Fitting a nanobody to an SDR family oxidoreductase

How does a nanobody grip a surface where helix, strand and loop meet, and oily side chains lie among polar groups? Covering the oily parts is favorable, but any polar group cut off from water needs a new hydrogen-bond partner. That is the problem posed by this site on an SDR family oxidoreductase from an Actinomycetes bacterium.

Target: MTTVIRQRPCNSLDDISRQLREAFLALRQAIATESPVVIVVSAPDLLGQDSLEGAALATGLVGLMRAATFEGSSKGWHVNVLAVNPEEEPAAEMIEIASQHGSLKGQILNLSSGQFGKIVP

Starting nanobody: QVQLVESGGGLVQAGDSLRLSCAASGRTSLLASMGWFRQAPGKERERVASINLFYKTTDYADSVKGRFTISRDNAKRTLYLQMNTLKPEDTAVYYCAALSVTNTLYWGQGTQVTVSS

Computed backbone of the complex, before any changes:
């Protein structure tokens, strides 16, 4: 069963700290148990198009993804980020691909709806 | 790693319908979006319609809304463009395009659609 670490609405510095702490702990445990994980972030926040709080959180989660993938790499463990619009749920098909596909390691995968090329890695 | 092949173009009369097909092969499981673009002589290529493959949401250029319908047959890995009530201004080379989850853009070779008055 793939654990999903999802960015939640963020309105304060305390929300940023809390969500990053929760993600950190979940990732450290997933590396230790070699458990599959996917991180889900807001595509607008990752592009800096909404708020300072959301952008800081989304970018921080990407940083955690990169560090966790590096830390777990000797075990063949990795994690990816799915970028979605806030009102959209990640498709189950894509969660499976992102957690299990061996050629996707530490990548930001764009699932947001709309026109091509909207997200910047 | 992804190949796109269009078919279904041709010469038709104004008011007619035509259906374009785009067969996708290769590593198609990583595709996030597909769409149709067109380019008339002397003009820049423009987006006609697109579909997000995970959420199934569609988007259309204003000039084709209500006349064109984009759809996909998941089993056949084929993208369709149903073009109804065709007008001479729809004359163009139509291109299939696909965008992967990692932002790689793929194009087909194009198929000519000519609408005579």
């Amino acid at each position: 069963m793939t654990t999903v670490i999802r960015q939640r609405p963020c309105n304060s510095l305390d929300d940023i700290s809390r969500q990053l702490r929760e993600a950190f702990l979940a990732l450290r445990q997933a590396i230790a148990t070699e458990s599959p994980v996917v991180i889900v972030v807001s595509a607008p926040d990752l592009l800096g198009q909404d708020s300072l709080e959301g952008a800081a959180l989304a970018t921080g989660l990407v940083g955690l993804m990169r560090a966790a993938t590096f830390e777990g790499s000797s075990k063949g463990w990795h994690v990816n980020v799915l970028a979605v619009n806030p009102e959209e749920e990640p498709a189950a098909e894509m969660i499976e691909i992102a957690s299990q596909h061996g050629s996707l390691k530490g990548q930001i995968l764009n699932l947001s709806s709309g026109q091509f090329g909207k997200i910047v890695p | 790693q992804v190949q796109l092949v269009e078919s279904g173009g041709g010469l038709v009369q104004a008011g007619d319908s035509l259906r374009l097909s785009c067969a996708a092969s290769g590593r198609t499981s990583l595709l996030a979006s597909m769409g149709w673009f067109r380019q008339a002589p002397g003009k820049e290529r423009e987006r006609v319609a697109s579909i997000n493959l995970f959420y199934k949401t569609t988007d259309y250029a204003d000039s084709v809304k209500g006349r064109f319908t984009i759809s996909r047959d998941n089993a056949k890995r084929t993208l369709y463009l149903q073009m109804n009530t065709l007008k001479p201004e729809d004359t163009a080379v139509y291109y299939c395009a696909a965008l992967s989850v990692t932002n790689t853009l793929y194009w087909g070779q194009g198929t000519q659609v000519t609408v005579s008055s």

All structures and outcomes here come from a prediction model, and real binding may differ. Residues are numbered sequentially along each chain, not by an antibody scheme. Each trial alters the incumbent, the best design so far. At first this is the starting nanobody, which the model cannot place on the target with confidence.

Problem: In trial 1, what comes of isoleucine in place of Ser33, in the binder's CDR1 loop?

Solution: The variant ranks worse and is dropped. A small polar side chain becomes a branched, oily one, but neither version has a dependable pose, so contacts cannot explain the result.

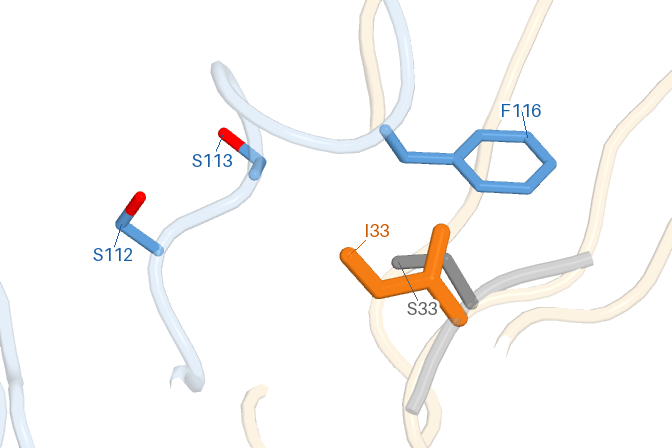
Isoleucine in place of Ser33 with target Ser112, Ser113 and Phe116; close-ups show the old side chain in gray, the new in orange and target residues in blue. Each close-up shows one of several predicted models, with close polar atoms joined by dashes; the description keeps to bonds found in a majority of the models.

Problem: Trial 2 puts leucine in place of Phe54, in the binder's CDR2. How does it fare?

Solution: It underperforms in silico, and Phe54 stays. Leucine keeps the hydrophobic character without the flat ring, but with both placements uncertain, the cause is unclear.

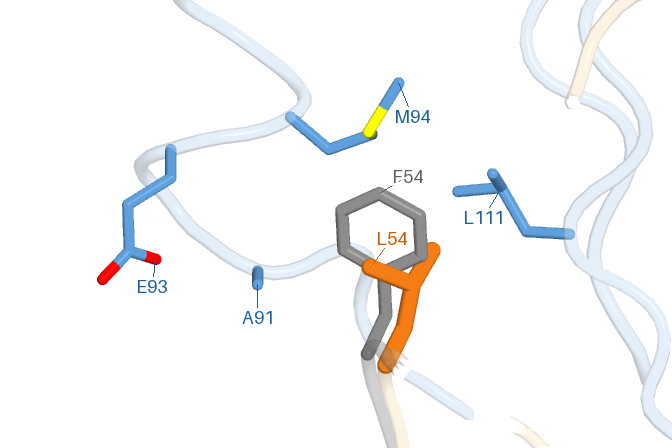
Leucine in place of Phe54, with target Glu93, Met94 and Leu111.

Problem: What if trial 3 combines proline in place of the binder's Phe54 with tyrosine in place of its CDR3 residue Asn103?

Solution: The pair ranks lower and is discarded. Proline constrains the backbone and tyrosine adds bulk, but there is still no reliable pose, and neither can be singled out.

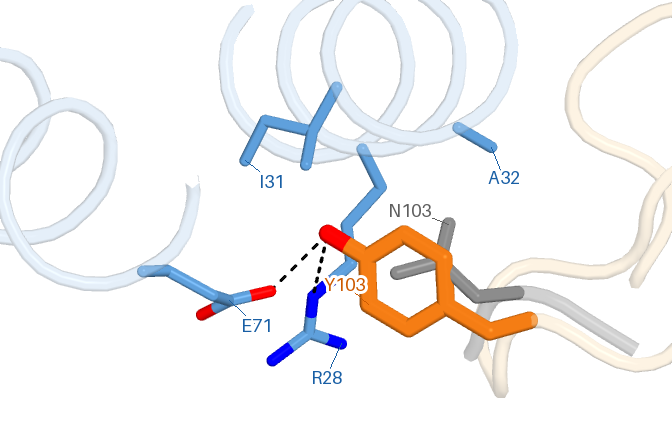
Tyrosine in place of Asn103, the old binder laid onto the new pose, with target Arg28, Ile31, Ala32 and Glu71.

Problem: What does histidine in place of Asn52, in the binder's CDR2, do in trial 4?

Solution: This design ranks better and becomes the incumbent. Where Asn52 had no trustworthy contacts, a credible pose now appears: His52 hydrogen-bonds to the backbone of target Leu111 and rests against target Ser113. Both side chains can form hydrogen bonds, but histidine's ring may offer better reach and a flat face for packing.

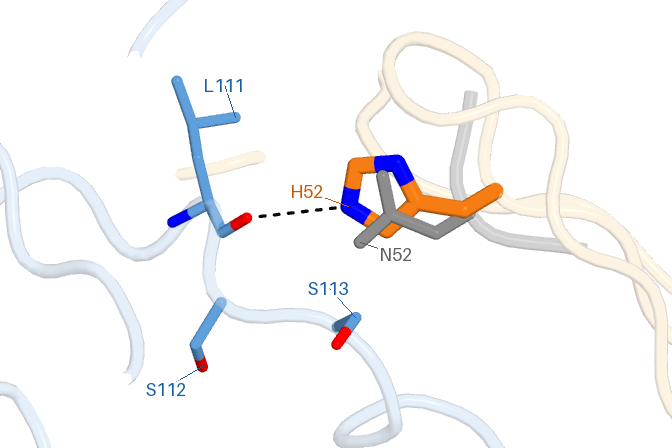
Histidine in place of Asn52, with target Leu111, Ser112 and Ser113.

Problem: Trial 5 has alanine in place of the binder's Ser33. Does the hydroxyl matter?

Solution: By the model, the variant is less likely to bind, so serine remains. Both residues lie against target Phe116, and the contacts leave the difference unexplained. Since isoleucine also lost, a small polar group may suit this position.

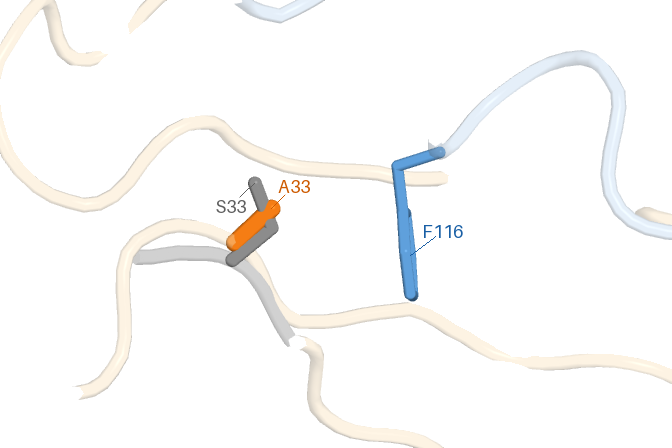
Alanine in place of Ser33, with target Phe116.

Problem: How does phenylalanine in place of Ser50, in the binder's CDR2, perform in trial 6?

Solution: It ranks far worse and is rejected. Ser50 sits against target Phe116, and with phenylalanine the model loses confidence in the pose. Two aromatic rings can pack well together, but there is probably no room here for a second.

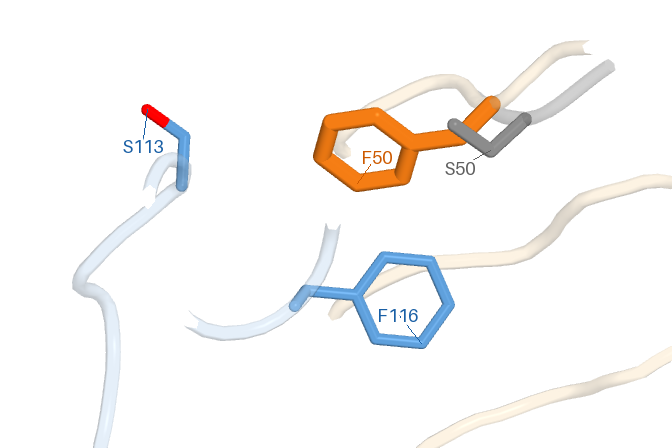
Phenylalanine in place of Ser50, with target Ser113 and Phe116.

Problem: And tryptophan in place of the binder's Ser50, in trial 7?

Solution: This underperforms by a wide margin in silico. Serine's contact with target Phe116 again gives way to an uncertain placement, which strengthens the inference that space is tight. Ser50 is kept.

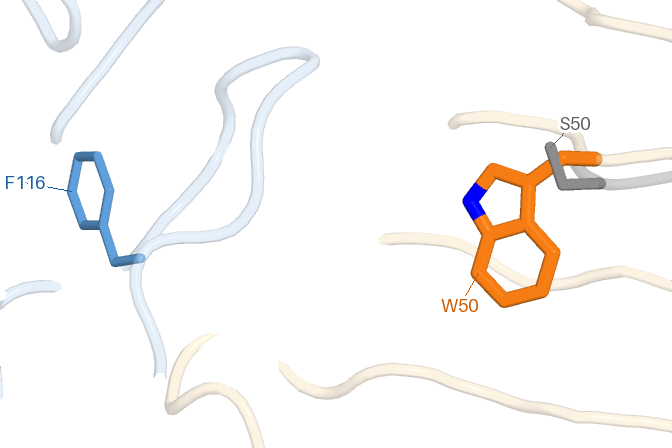
Tryptophan in place of Ser50, with target Phe116.

Problem: Trial 8 brings histidine in place of Gly35, in the binder's CDR1. What follows?

Solution: The design ranks lower, and the incumbent stands. Gly35 only grazes target Phe116, whereas the histidine variant has no convincing pose. Glycine has no side chain, and the space it leaves may be what the target's ring needs.

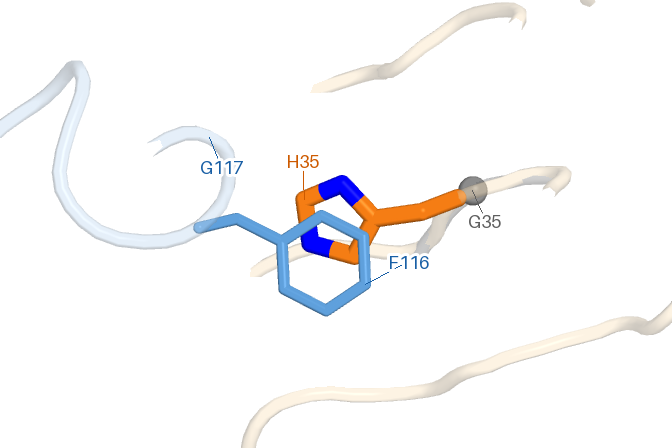
Histidine in place of Gly35, the variant laid onto the earlier pose, with target Phe116 and Gly117.

Problem: Trial 9 puts tyrosine in place of Ser29 in the binder's CDR1, and methionine in place of Val101 in its CDR3. How does the pair do?

Solution: It outperforms the incumbent in silico, and both substitutions carry forward. Ser29 merely brushed target Ile97 and His101, while Tyr29 leans on that histidine and hydrogen-bonds to target Ser103. The binder's Met101 keeps valine's contact with target Leu109 and its backbone-to-backbone hydrogen bond with target Asn110, and also reaches target Ile97 and Leu111. A long, flexible, nonpolar side chain plausibly suits this oily cluster.

Elsewhere, the binder's Leu99 gains contact with target Gln115, and its Arg27 loses a hydrogen bond to target Ser103. Neither substitution can take the credit alone.

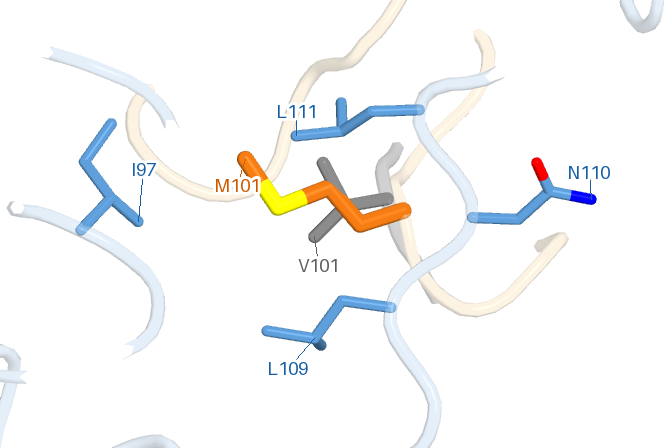
Methionine in place of Val101, with target Ile97, Leu109, Asn110 and Leu111.

Problem: What happens in trial 10, with serine in place of the binder's Tyr29 and asparagine in place of its His52?

Solution: The double reversion is far less likely to bind, by the model, and is set aside. The pose becomes unreliable, taking with it Tyr29's contacts with target His101 and Ser103 and His52's with target Leu111 and Ser113. The losses cannot be separated, but the binder's Met101, still present, appears unable to hold the pose without these two.

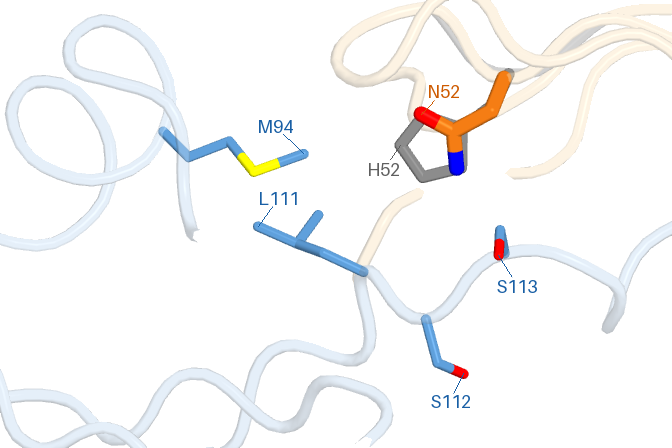
Asparagine in place of His52, with target Met94, Leu111, Ser112 and Ser113.

Problem: In trial 11, what is the effect of isoleucine in place of Ala98, in the binder's CDR3?

Solution: The ranking falls sharply, so alanine stays. Ala98 makes glancing contact with target Phe116, and the model cannot settle on a placement with isoleucine. The branched side chain may crowd the interface or disturb the nanobody's own packing.

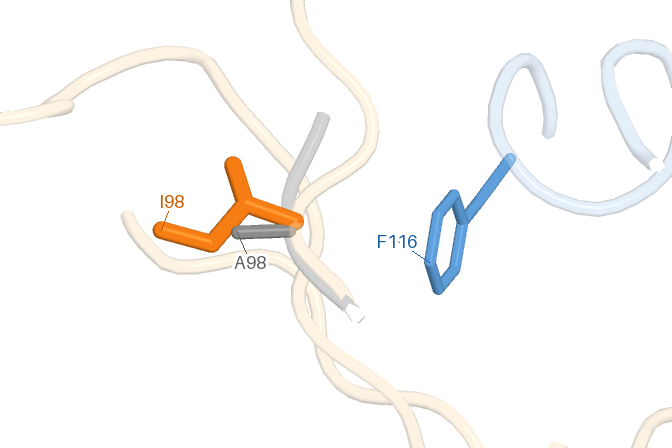
Isoleucine in place of Ala98, the variant laid onto the earlier pose, with target Phe116.

Problem: Trial 12 tries tyrosine in place of the binder's Gly35. Where does it rank?

Solution: Far lower, and it is dropped. Glycine's light touch on target Phe116 is replaced by a doubtful pose. As with histidine, a ring probably demands more space than this position has.

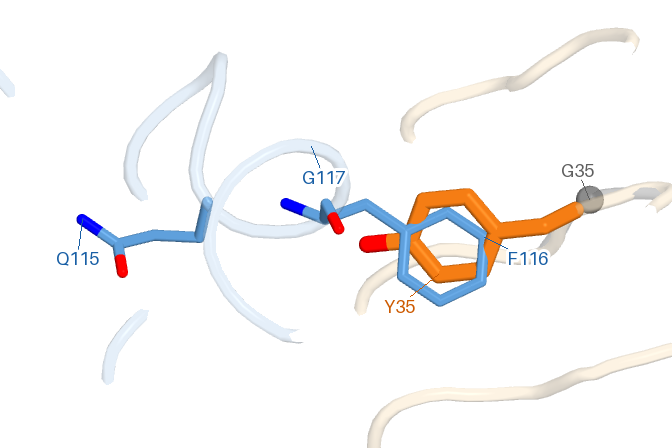
Tyrosine in place of Gly35, the variant laid onto the earlier pose, with target Gln115, Phe116 and Gly117.

Problem: What about asparagine in place of the binder's Met101, in trial 13?

Solution: It underperforms heavily in silico, and methionine is retained. Met101 nestles among target Ile97, Leu109 and Leu111, while the asparagine variant cannot be placed reliably. Asparagine could in principle keep the backbone bond to target Asn110, so the likely trouble is a short, polar amide facing hydrocarbon, which cannot repay the cost of shedding water.

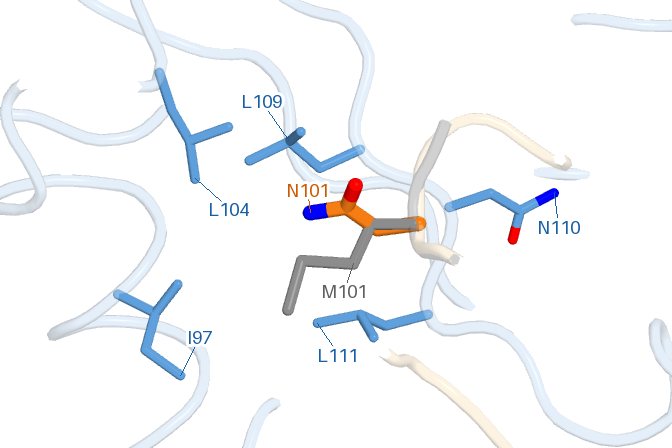
Asparagine in place of Met101, the variant laid onto the earlier pose, with target Ile97, Leu109, Asn110 and Leu111.

Problem: Trial 14 installs tyrosine in place of Leu105, in the binder's CDR3. What is the result?

Solution: By the model, this design is more likely to bind, and it takes over as incumbent. Leu105 rested on target Ile119. Tyr105 instead lies against target Phe116, Val120 and Pro121 and hydrogen-bonds to the backbone of target Gly117. Tyrosine seems well matched to this end of the target chain, offering a broad ring for nonpolar neighbors and a hydroxyl for exposed backbone.

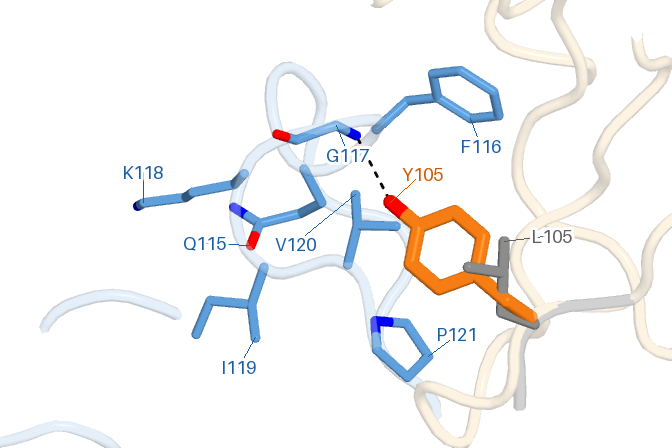
Tyrosine in place of Leu105, with target Phe116, Gly117, Ile119, Val120 and Pro121.

Problem: How does trial 15 go, with asparagine in place of the binder's Gly35 and methionine in place of its Phe54?

Solution: The combination ranks much worse, and neither substitution is kept. In the incumbent, Gly35 skims target Phe116, and Phe54 presses against target Glu93, Met94, Ile97 and Leu111. The variant has no secure pose. Crowding at 35, loss of the ring at 54, or both could be responsible.

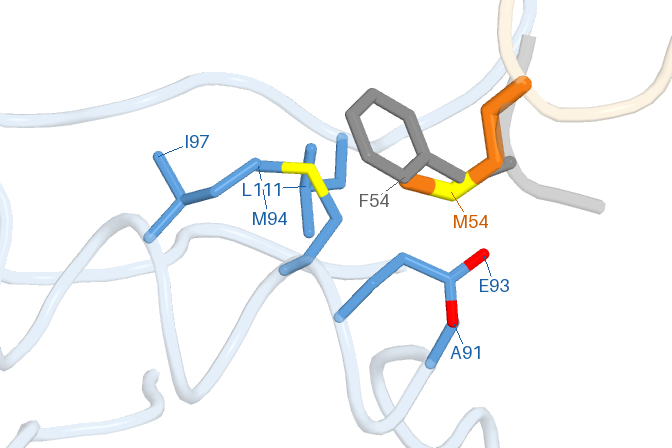
Methionine in place of Phe54, with target Glu93, Met94, Ile97 and Leu111.

Problem: What does aspartate in place of the binder's Phe54 bring in trial 16?

Solution: A design far less likely to bind, by the model, so Phe54 remains. The ring's packing against the target helix and Leu111 is lost to an uncertain pose. A negative charge is probably unwelcome beside target Glu93 and the oily Met94 and Ile97. Leucine also lost here, though before any pose was established, hinting that the ring's shape matters too.

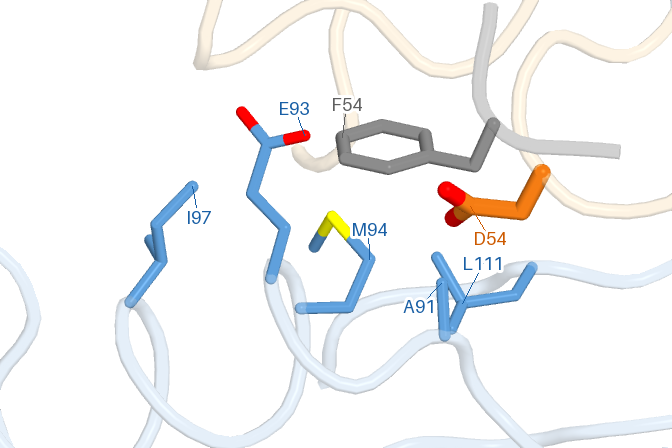
Aspartate in place of Phe54, with target Glu93, Met94, Ile97 and Leu111.

Problem: In trial 17, how does arginine in place of Leu30, in the binder's CDR1, turn out?

Solution: It ranks far lower and is not adopted. Leu30 has only a faint contact with target Leu104, yet with arginine the pose becomes untrustworthy. So small a contact hardly explains the drop; leucine may help shape its own loop.

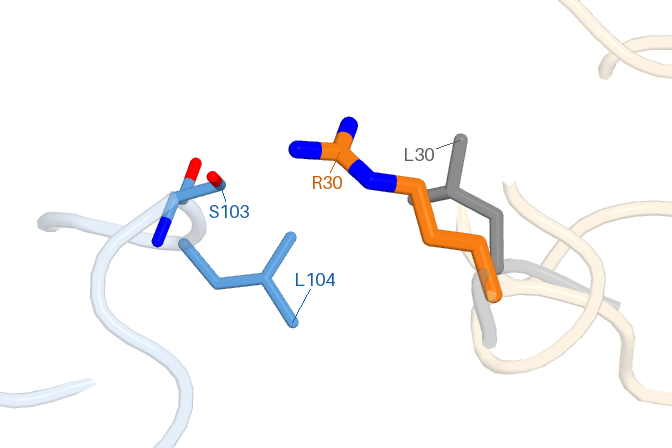
Arginine in place of Leu30, the variant laid onto the earlier pose, with target Ser103 and Leu104.

The best design overall comes from trial 14 and carries Tyr29, His52, Met101 and Tyr105. It ranks far better than the start, with a moderately confident predicted interface.

Final nanobody: QVQLVESGGGLVQAGDSLRLSCAASGRTYLLASMGWFRQAPGKERERVASIHLFYKTTDYADSVKGRFTISRDNAKRTLYLQMNTLKPEDTAVYYCAALSMTNTYYWGQGTQVTVSS

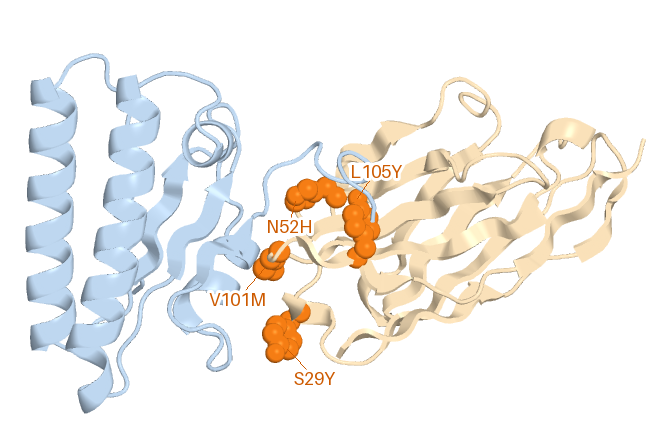
The final complex, with the target in pale blue, the binder in pale orange and side chains that differ from the start as orange spheres.

So what does this target want? The predictions favor a snug pocket for its Phe116, lined by the binder's Ser33, Ser50, Ala97, Leu99 and Tyr105 and by framework residues Phe37 and Arg47. Around that pocket, they favor keeping the binder's Ser33, Gly35, Ser50 and Ala98 small.

For the oily patch of target Met94, Ile97, Leu109 and Leu111, they favor an aromatic ring at binder position 54 and a long nonpolar side chain at 101, whose backbone pairs with target Asn110. Rings with polar groups suit the borders: the binder's His52 bonds to the backbone of target Leu111, its Tyr55 to that of Glu89 and its Tyr105 to that of Gly117, while its Tyr29 lies against target His101 and Ser103.

The things to avoid, by the model, are extra bulk around target Phe116, short polar or charged side chains at binder positions 54 and 101, and arginine in place of the binder's Leu30.